# An antibody Fv against a Bacteroidota HMA domain-containing protein

An arginine on a short helix stood out in this site, held by acidic side chains of the starting antibody's light chain. The target was an HMA domain-containing protein from Bacteroidota. All structures and binding outcomes here were in silico predictions, not measurements.

Target sequence: MKTLKIWLFSLVLTGLATVGFAQGGKKGEEVKIKTSAVCGMCKATLEKGLAYEKGVNKATLDVESKILTVSYNGEKTSLDKIKKAVNELGYDADNSPAAPRAYDRLDACCKKDAVH

Starting Fv: VH: DVQLQESGPSLVKPSQTLSLTCSVTGDSVRRGALSWIRKFPGNRLEYMGYVDTRDFFYYNPSLKSRISITRDTSKNQYYLDLNSVTTEDTATYYCANVVLDYWGQGTLVTVSA VL: DIVLTQSPATLSVTPGNSVSLSCRASQSIDEDLHWYQQKSHESPRLLIKYADELMSGIPSRFRGRGRGTRFRLSINSVETEDFGMYFCQQALVYPLTFGGGTKLEIK

Computed backbone of the complex, before any changes:
């Protein structure tokens, strides 16, 4: 009973996703992540770095709000993987802290304790 | 030319809140993130956490229910609050920058009845 | 948490001789290990970043090596100003953790 329902549900989702790229679905997911980014160089670093992340379609940082909007394919990546990618670029992602080495390697204007 | 100076009580009774201040002077980087570290008798160092802004901080899970790290940018001051202290919280407390390459002088806090 | 084990706990040396201090990590930390010196009544002083990067102003007699789980700090021709505590610190993941220290003392 549960196995058959899961199988039928999976077939319906697979069929809709294959036919309807323009219609959206789990392949066109979007999230907003609050980041520790502080400047235009941070924007360039985050947007370029995430563009190379598997499954990410588009990443846009609003420098004033520090909110990173990420469009992604949920079959290829996840919110957790995207947050880790942000951390490895040297930035906090919501409550997930930047990787220490990545932060230390940032340009001075991009560090949390820098003057802008 | 940056100076970090810890201040606060040197003696705190068990069950009370330990409250320390880190004052930053001579620094053109007045909005920076700051860490707290403590050194126990016997030379064990413990990273306590950092604060950057209200939304960006980290607390060591070993202290999460007891610790608060805050800042007042208008005064160039950072604060450590550790509640429900015991004698095991006796240590020298340091503030430092986030990457730990610049440290204050430290302040000894003894927790005793 | 990543545990760092330093050995020996105490190392006695006559000035002019060379020493090596060890730091072992409970798991691989790549090169993300720092070395600090702390003399009596002083704050920790960063000597070496990322296993082998000597900080500006630190004498060249200090040298770091290692990768993965095993790291060493060497001091060639120890001088009297070198006596004190030495700590390793991992910088791979939070919480940042420190070794228990090695006391370098005069023989």
């Amino acid at each position: 009973m549960k196995t058959l329902k899961i199988w039928l549900f999976s077939l319906v989702l697979t069929g809709l996703a294959t036919v309807g790229f323009a219609q959206g679905g789990k392949k066109g997911e979007e999230v907003k992540i609050k980041t520790s980014a502080v400047c235009g160089m941070c924007k360039a670093t985050l947007e370029k770095g995430l563009a190379y992340e598997k499954g990410v379609n588009k990443a846009t940082l609003d420098v004033e709000s520090k909110i990173l909007t990420v469009s992604y394919n949920g079959e290829k990546t996840s919110l957790d993987k995207i947050k880790k990618a942000v951390n490895e670029l040297g930035y906090d992602a919501d409550n997930s802290p930047a990787a220490p080495r990545a932060y230390d390697r940032l340009d001075a204007c991009c560090k949390k304790d820098a003057v802008h | 030319d940056v100076q970090l100076q810890e201040s606060g009580p040197s003696l705190v009774k068990p069950s009370q809140t330990l409250s320390l201040t880190c004052s930053v002077t001579g620094d053109s980087v007045r909005r920076g993130a700051l860490s707290w570290i403590r050194k126990f008798p016997g030379n064990r160092l413990e990273y306590m956490g950092y604060v950057d802004t209200r939304d960006f901080f980290y607390y060591n899970p070993s202290l999460k229910s007891r610790i608060s790290i805050t800042r007042d940018t208008s005064k160039n001051q950072y604060y450590l609050d550790l509640n429900s202290v015991t004698t095991e919280d006796t240590a020298t407390y340091y503030c430092a920058n986030v990457v730990l390459d610049y440290w204050g002088q430290g302040t000894l806090v003894t927790v005793s009845a | 948490d990543i545990v760092l084990t330093q050995s020996p706990a105490t190392l006695s040396v006559t000035p002019g001789n060379s020493v090596s201090l060890s730091c072992r990590a409970s798991q691989s930390i790549d090169e993300d290990l720092h070395w600090y010196q702390q003399k009596s009544h002083e704050s920790p002083r960063l000597l070496i970043k990322y296993a082998d990067e000597l900080m500006s102003g630190i004498p060249s007699r200090f040298r770091g090596r290692g990768r993965g789980t095993r790291f060493r700090l060497s001091i060639n021709s120890v001088e009297t100003e070198d006596f004190g505590m030495y700590f390793c610190q991992q910088a791979l993941v939070y919480p940042l953790t420190f070794g228990g220290g090695t006391k370098l003392e005069i023989k």

H: and L: mark the binder's heavy and light chains, each numbered sequentially. Unprefixed residues belong to the target.

## H:p.Asp52Ser, H:p.Phe56Met and L:p.Tyr50Thr

According to the structural model, these replacements greatly decreased binding. Originally, H:Asp52 lay against Lys112, H:Phe56 covered Lys34, Thr35, Ser36 and Asp92, and L:Tyr50 touched Arg101 and hydrogen-bonded to Asp104. The candidate had no reliable placement, and no single replacement could be blamed.

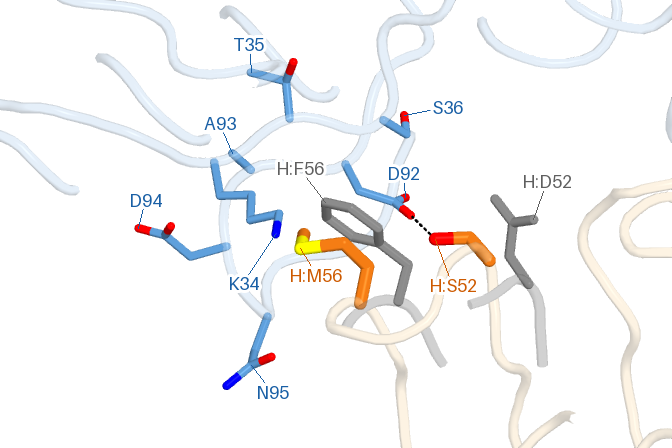
H:p.Phe56Met and H:p.Asp52Ser near Lys34, Ser36 and Asp92, with old side chains gray, new ones orange and target residues blue. These views use one predicted model apiece and draw its polar contacts as dashes; the discussion ignores those that don't recur across predictions.

## H:p.Tyr50Asp

This replacement was flagged as probably far looser than the best design so far, still the starting Fv. In CDR-H2, H:Tyr50 had hydrogen-bonded to Asp92 and Lys112 and rested on Pro97. The model could not place the variant convincingly. Aspartate presumably lacked the ring's reach and brought negative charge toward Asp92.

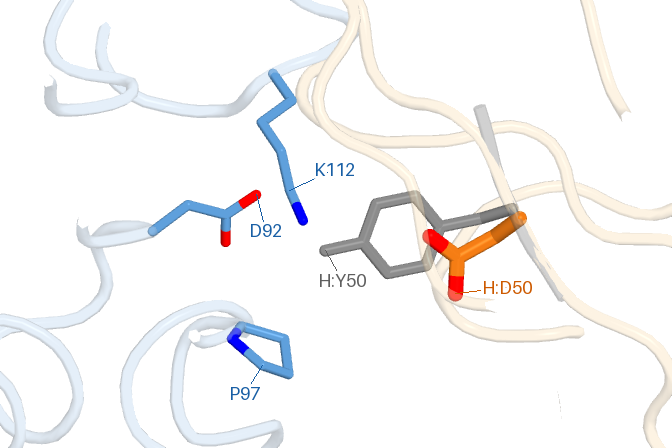
H:p.Tyr50Asp laid onto the earlier pose, with Asp92, Pro97 and Lys112.

## H:p.Arg31His, H:p.Gly32Ile and H:p.Phe56Trp

Together, these were predicted to hurt binding badly. In CDR-H1, H:Arg31 had grazed Lys112, and H:Gly32 had grazed Lys112 and Asp113. Extra bulk at H:32 or H:56 might have crowded the interface, but the pose was too uncertain to tell.

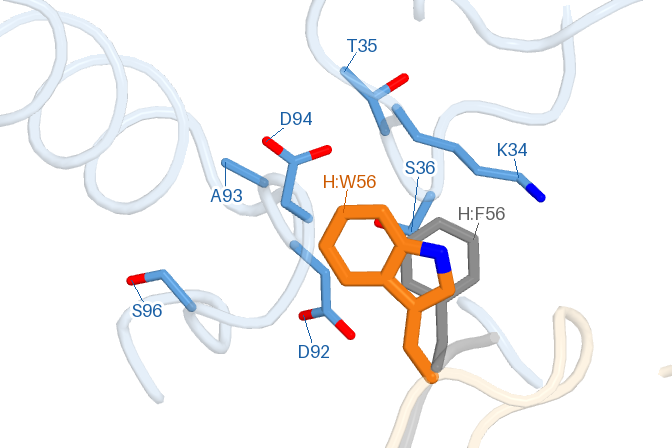
H:p.Phe56Trp laid onto the earlier pose, with Lys34, Thr35, Ser36 and Asp92.

## L:p.Val93Tyr

Compared with the best design so far, this replacement was predicted to reduce affinity sharply. L:Val93, in CDR-L3, had only brushed Pro100, and the variant found no dependable pose. So slight a contact did not explain the loss.

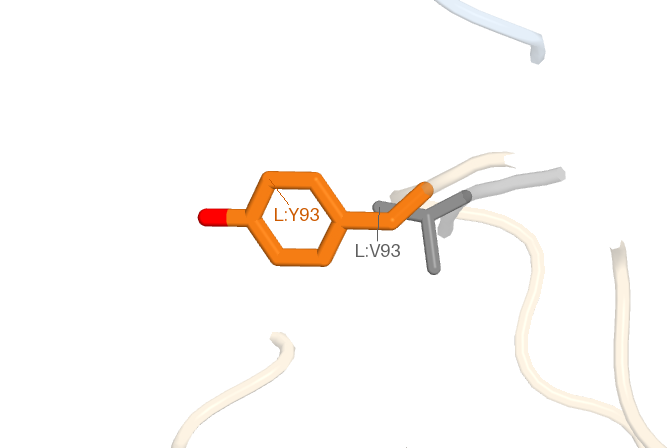
L:p.Val93Tyr, with no target residue close enough to be drawn.

## H:p.Phe56Tyr and L:p.Tyr50His

This candidate was a large predicted regression. It added a hydroxyl to the ring facing Lys34 through Ser36 and shrank the CDR-L2 ring beside Arg101 and Asp104. With the binding mode unresolved, either could have been responsible.

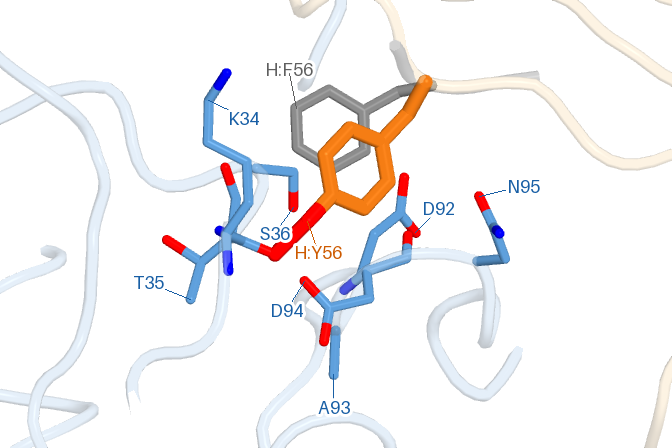
H:p.Phe56Tyr near Lys34, Thr35, Ser36 and Asp92.

## H:p.Tyr58Glu and L:p.Tyr50Phe

This variant's computed binding was judged much worse. H:Tyr58 had lightly touched Pro97, while phenylalanine at L:50 lacked the hydroxyl suited to bonding with Asp104. No trustworthy pose emerged to distinguish that loss from the added charge.

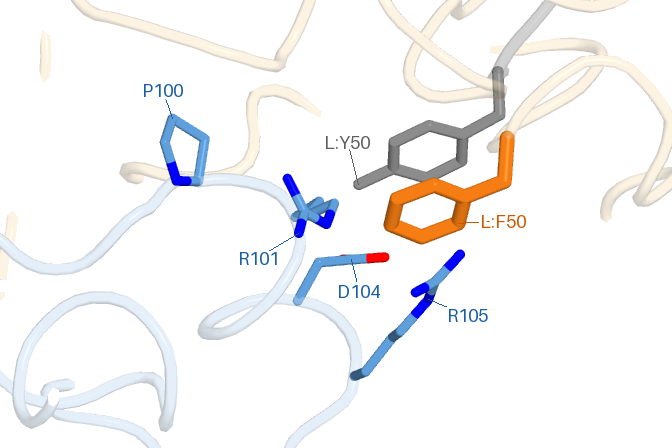
L:p.Tyr50Phe near Pro100, Arg101, Asp104 and Arg105.

## H:p.Asn97Gly and L:p.Tyr50His

In the model, this pair greatly decreased binding. H:Asn97 had skimmed Asp113, and the new contacts were uncertain. Glycine might have loosened CDR-H3, although histidine at L:50 had now appeared with different partners in similarly poor candidates.

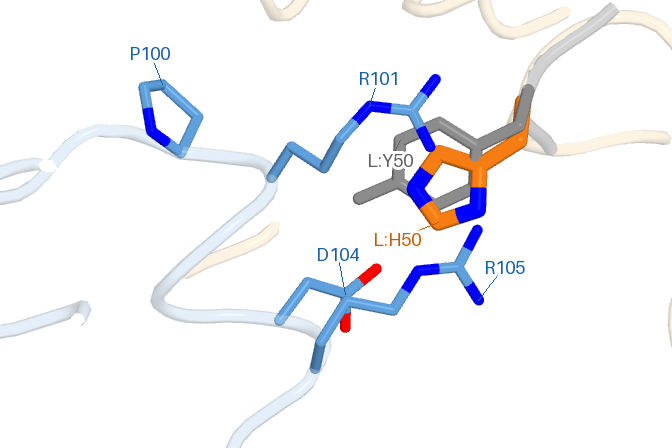
L:p.Tyr50His laid onto the earlier pose, with Arg101 and Asp104.

## H:p.Phe56Tyr, L:p.Ala91Ser and L:p.Leu92Ile

This combination was flagged as probably much looser. L:Ala91 and L:Leu92 had sat at the edge of Pro100, with L:Ala91 also near Arg101. The complex could not be modelled reliably, leaving tyrosine at H:56 under suspicion but untested alone.

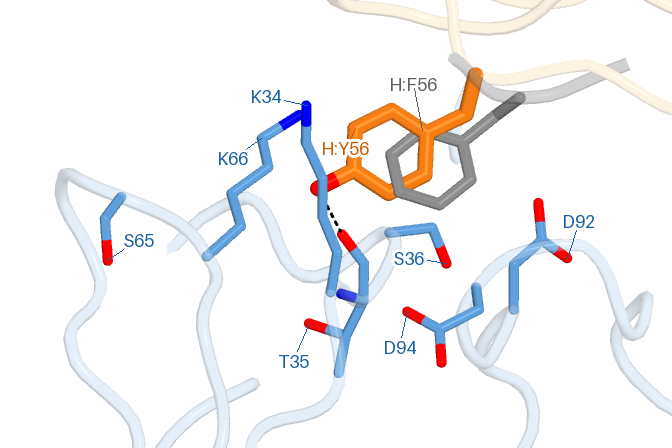
H:p.Phe56Tyr near Lys34, Ser36, Asp92 and Asp94.

## H:p.Phe56Leu

This replacement was predicted to help binding and was carried forward. Leucine kept the contacts with Lys34, Thr35 and Ser36 and exchanged Asp92 for Asp94. The neighboring H:Phe57 gained a backbone hydrogen bond to Asn95, while H:Val99 lost its packing on Asp104 and L:Asp32 its packing on Arg101. A smaller hydrophobic side chain may have let CDR-H2 settle closer.

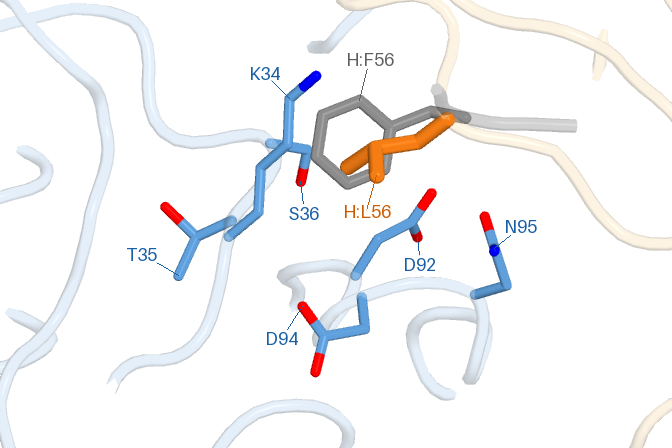
H:p.Phe56Leu near Lys34, Thr35, Ser36, Asp92 and Asp94.

## H:p.Leu56Ile and L:p.Tyr94Asn

Against the best design so far, now carrying H:Leu56, this pair was expected to reduce affinity steeply. L:Tyr94 had lain across Pro97 and Pro100, a nonpolar surface well suited to an aromatic ring. Losing that ring or moving the branch point at H:56 could explain why no convincing pose remained.

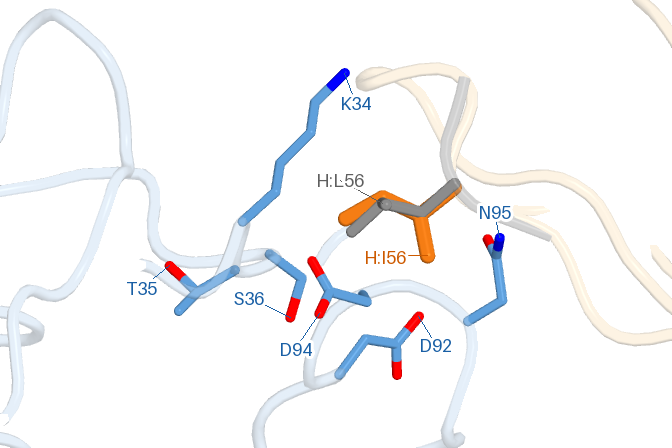
H:p.Leu56Ile laid onto the earlier pose, with Lys34, Ser36 and Asp94.

## H:p.Leu56Asp

This candidate was a severe predicted regression. Leucine's packing from Lys34 to Asp94 gave way to an undetermined pose. Despite the nearby lysine, a carboxylate probably suited this patch poorly, giving up nonpolar surface and approaching Asp92 and Asp94.

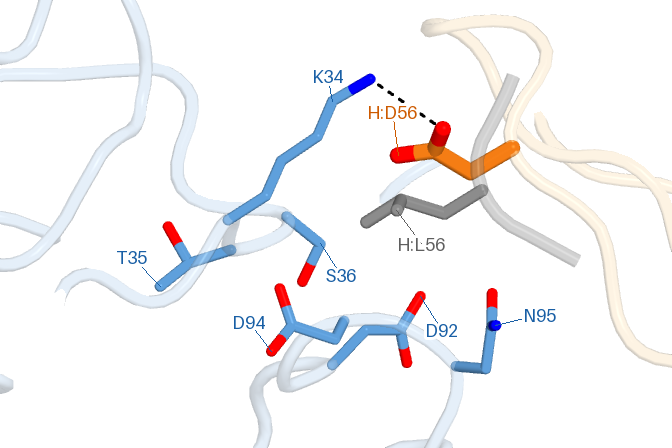
H:p.Leu56Asp near Lys34, Asp92 and Asp94.

## H:p.Thr53Asn

Computed binding was judged about equivalent, and the replacement was not kept. Asparagine packed against Lys112, which threonine had hardly reached, but H:Leu56 lost contact with Ser36. The changes may have cancelled out.

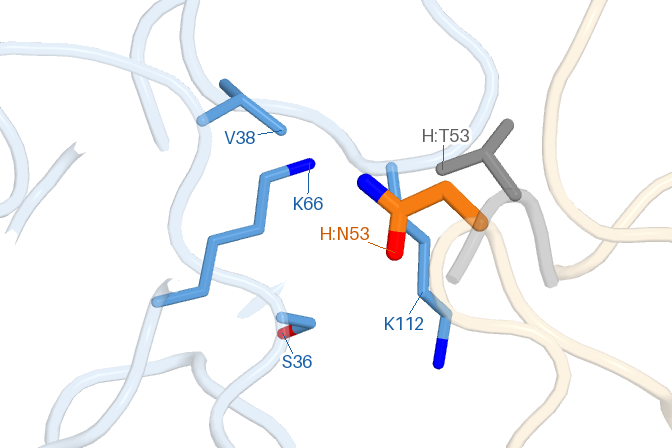
H:p.Thr53Asn near Ser36, Val38 and Lys112.

## H:p.Leu56Gln and L:p.Asp32Tyr

According to the model, these replacements decreased binding heavily. One made H:56 polar, and the other removed the charge behind L:Asp32's salt bridge to Arg101. Both were plausible costs, and no reliable structure separated them.

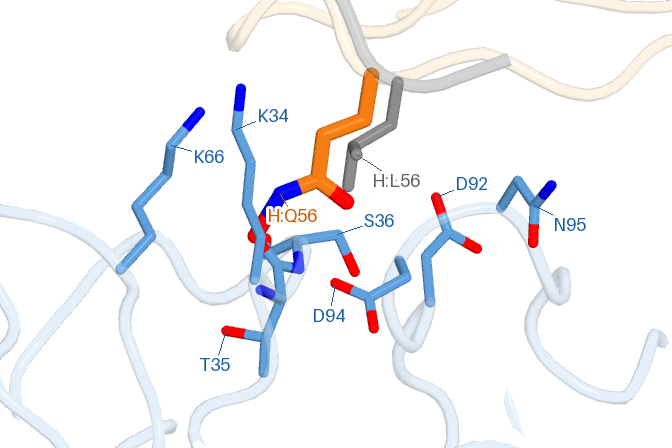
H:p.Leu56Gln near Lys34, Ser36 and Asp94.

## H:p.Val29Thr

This replacement was flagged as probably indistinguishable from the best design so far and was set aside. Valine had been just within reach of Ala114, and the similarly shaped threonine only brushed Ala114 and Val115.

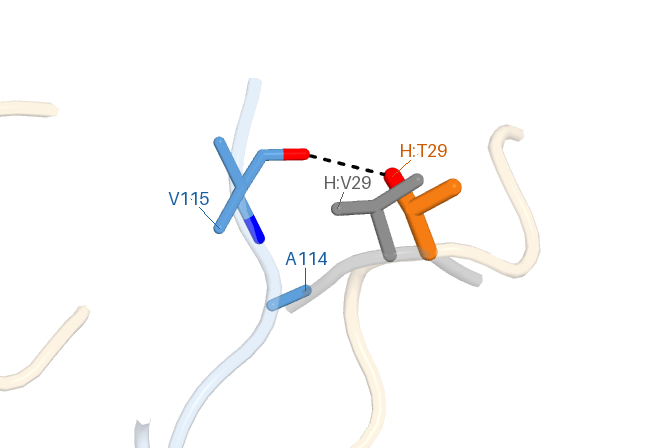
H:p.Val29Thr near Ala114 and Val115.

## H:p.Arg30Val and H:p.Arg31Phe

This pair was predicted to change binding little and was not retained. H:30 stayed peripheral, while H:31 traded a hydrogen bond to the His116 backbone for packing against Asp113. H:Val99 regained Asp104 and L:Glu53 formed a salt bridge with Arg105, but H:Tyr50 lost its hydrogen bond to Lys112. Gains and losses apparently balanced.

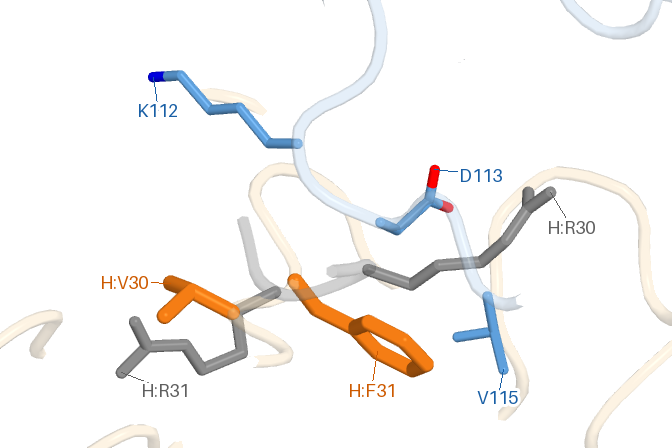
H:p.Arg30Val and H:p.Arg31Phe near Lys112, Asp113 and Val115, with the old binder laid onto the new pose.

## H:p.Val29Thr, H:p.Thr53Asn and H:p.Val99Thr

This set was predicted to enhance affinity and became the best design so far. H:Thr29 formed a main-chain hydrogen bond with Val115. H:Asn53 bonded to the Ser36 backbone and lay against Lys112, and H:Thr99 contacted Asp104 as well as Tyr103. H:Gly32 gained a main-chain bond to Asp113 and H:Ala33 packed against it, while H:Leu56 lost Thr35.

Small polar side chains plausibly suited these polar surroundings. The first two replacements had been neutral separately, however, and the third was never tried alone, so the credit belonged to the set.

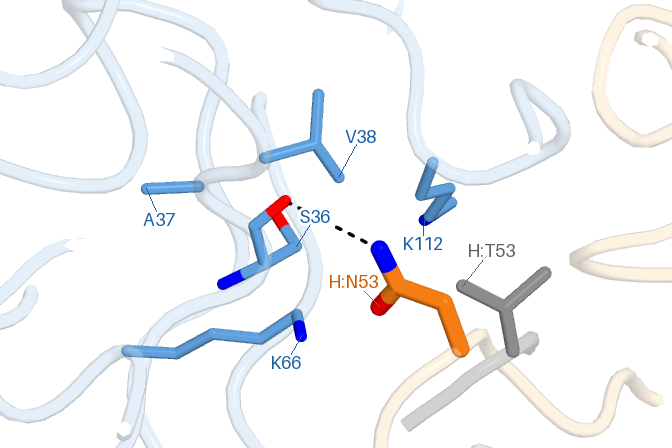
H:p.Thr53Asn near Ser36, Val38 and Lys112.

## H:p.Arg31Trp and H:p.Asp52Lys

This candidate was a large predicted improvement, and both replacements were kept. H:Asp52 had sat close to the like-charged Asp92, whereas lysine formed a salt bridge with it and packed against Tyr103. Tryptophan lay on Asp113 and Val115, replacing H:Arg31's main-chain bond to Asp113.

The pose shifted. H:Tyr50 left Lys112 and packed against Asp92, H:Leu56 recovered Thr35, and H:Gly32 lost its bond to Asp113. Turning repulsion into attraction was a likely contributor, though its effect was not separated from the tryptophan's.

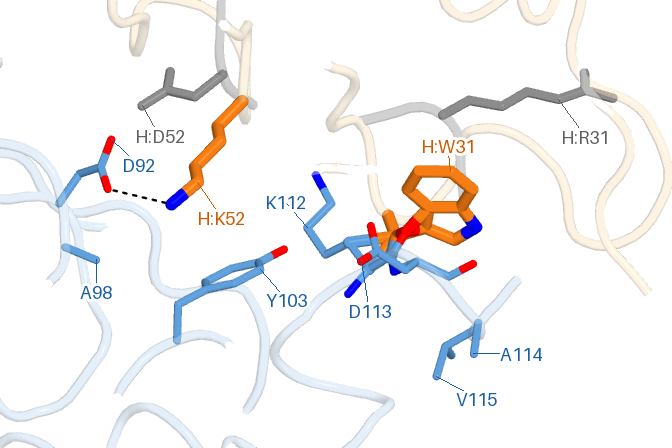
H:p.Asp52Lys and H:p.Arg31Trp near Asp92, Tyr103, Asp113 and Val115.

## The final design

The best design overall carried H:p.Val29Thr, H:p.Arg31Trp, H:p.Asp52Lys, H:p.Thr53Asn, H:p.Phe56Leu and H:p.Val99Thr, with the light chain unchanged. It had a confidently modelled interface and far better predicted binding than the start.

Final Fv: VH: DVQLQESGPSLVKPSQTLSLTCSVTGDSTRWGALSWIRKFPGNRLEYMGYVKNRDLFYYNPSLKSRISITRDTSKNQYYLDLNSVTTEDTATYYCANVTLDYWGQGTLVTVSA VL: DIVLTQSPATLSVTPGNSVSLSCRASQSIDEDLHWYQQKSHESPRLLIKYADELMSGIPSRFRGRGRGTRFRLSINSVETEDFGMYFCQQALVYPLTFGGGTKLEIK

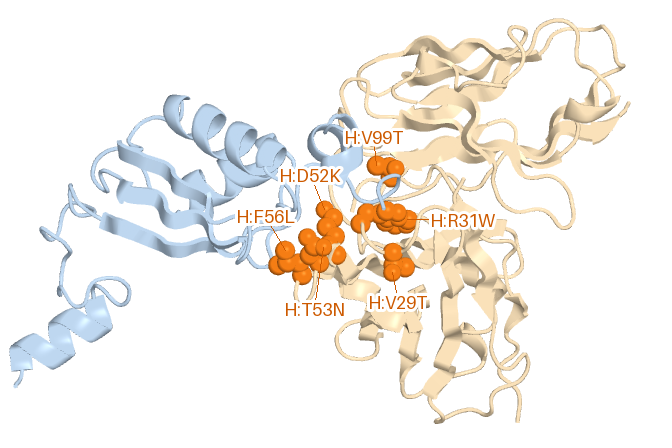
The final complex, with the target pale blue, the binder pale orange and side chains that differ from the start as orange spheres.

## What the predictions favored

Around Asp92, the predictions favored a tyrosine hydrogen bond from H:50 and a positive charge at H:52. The patch formed by Lys34 through Ser36 and Asp94 preferred leucine to phenylalanine at H:56. As parts of combinations, H:Asn53 suited the Ser36 backbone, H:Thr99 suited Tyr103 and Asp104, and H:Trp31 covered Asp113 and Val115.

On the helix, the favored design kept complementary charges: L:Glu31 and L:Asp32 for Arg101, L:Glu53 for Arg105, and L:Lys49 for Asp104. It also kept L:Tyr50 against Arg101 and Asp104, and L:Tyr94 over Pro97 and Pro100. Every candidate altering L:32, L:50 or L:94 fared far worse, though always alongside other replacements.

The clearest things to avoid, each tested alone and predicted to be very costly, were aspartate at H:50 or H:56 and tyrosine at L:93.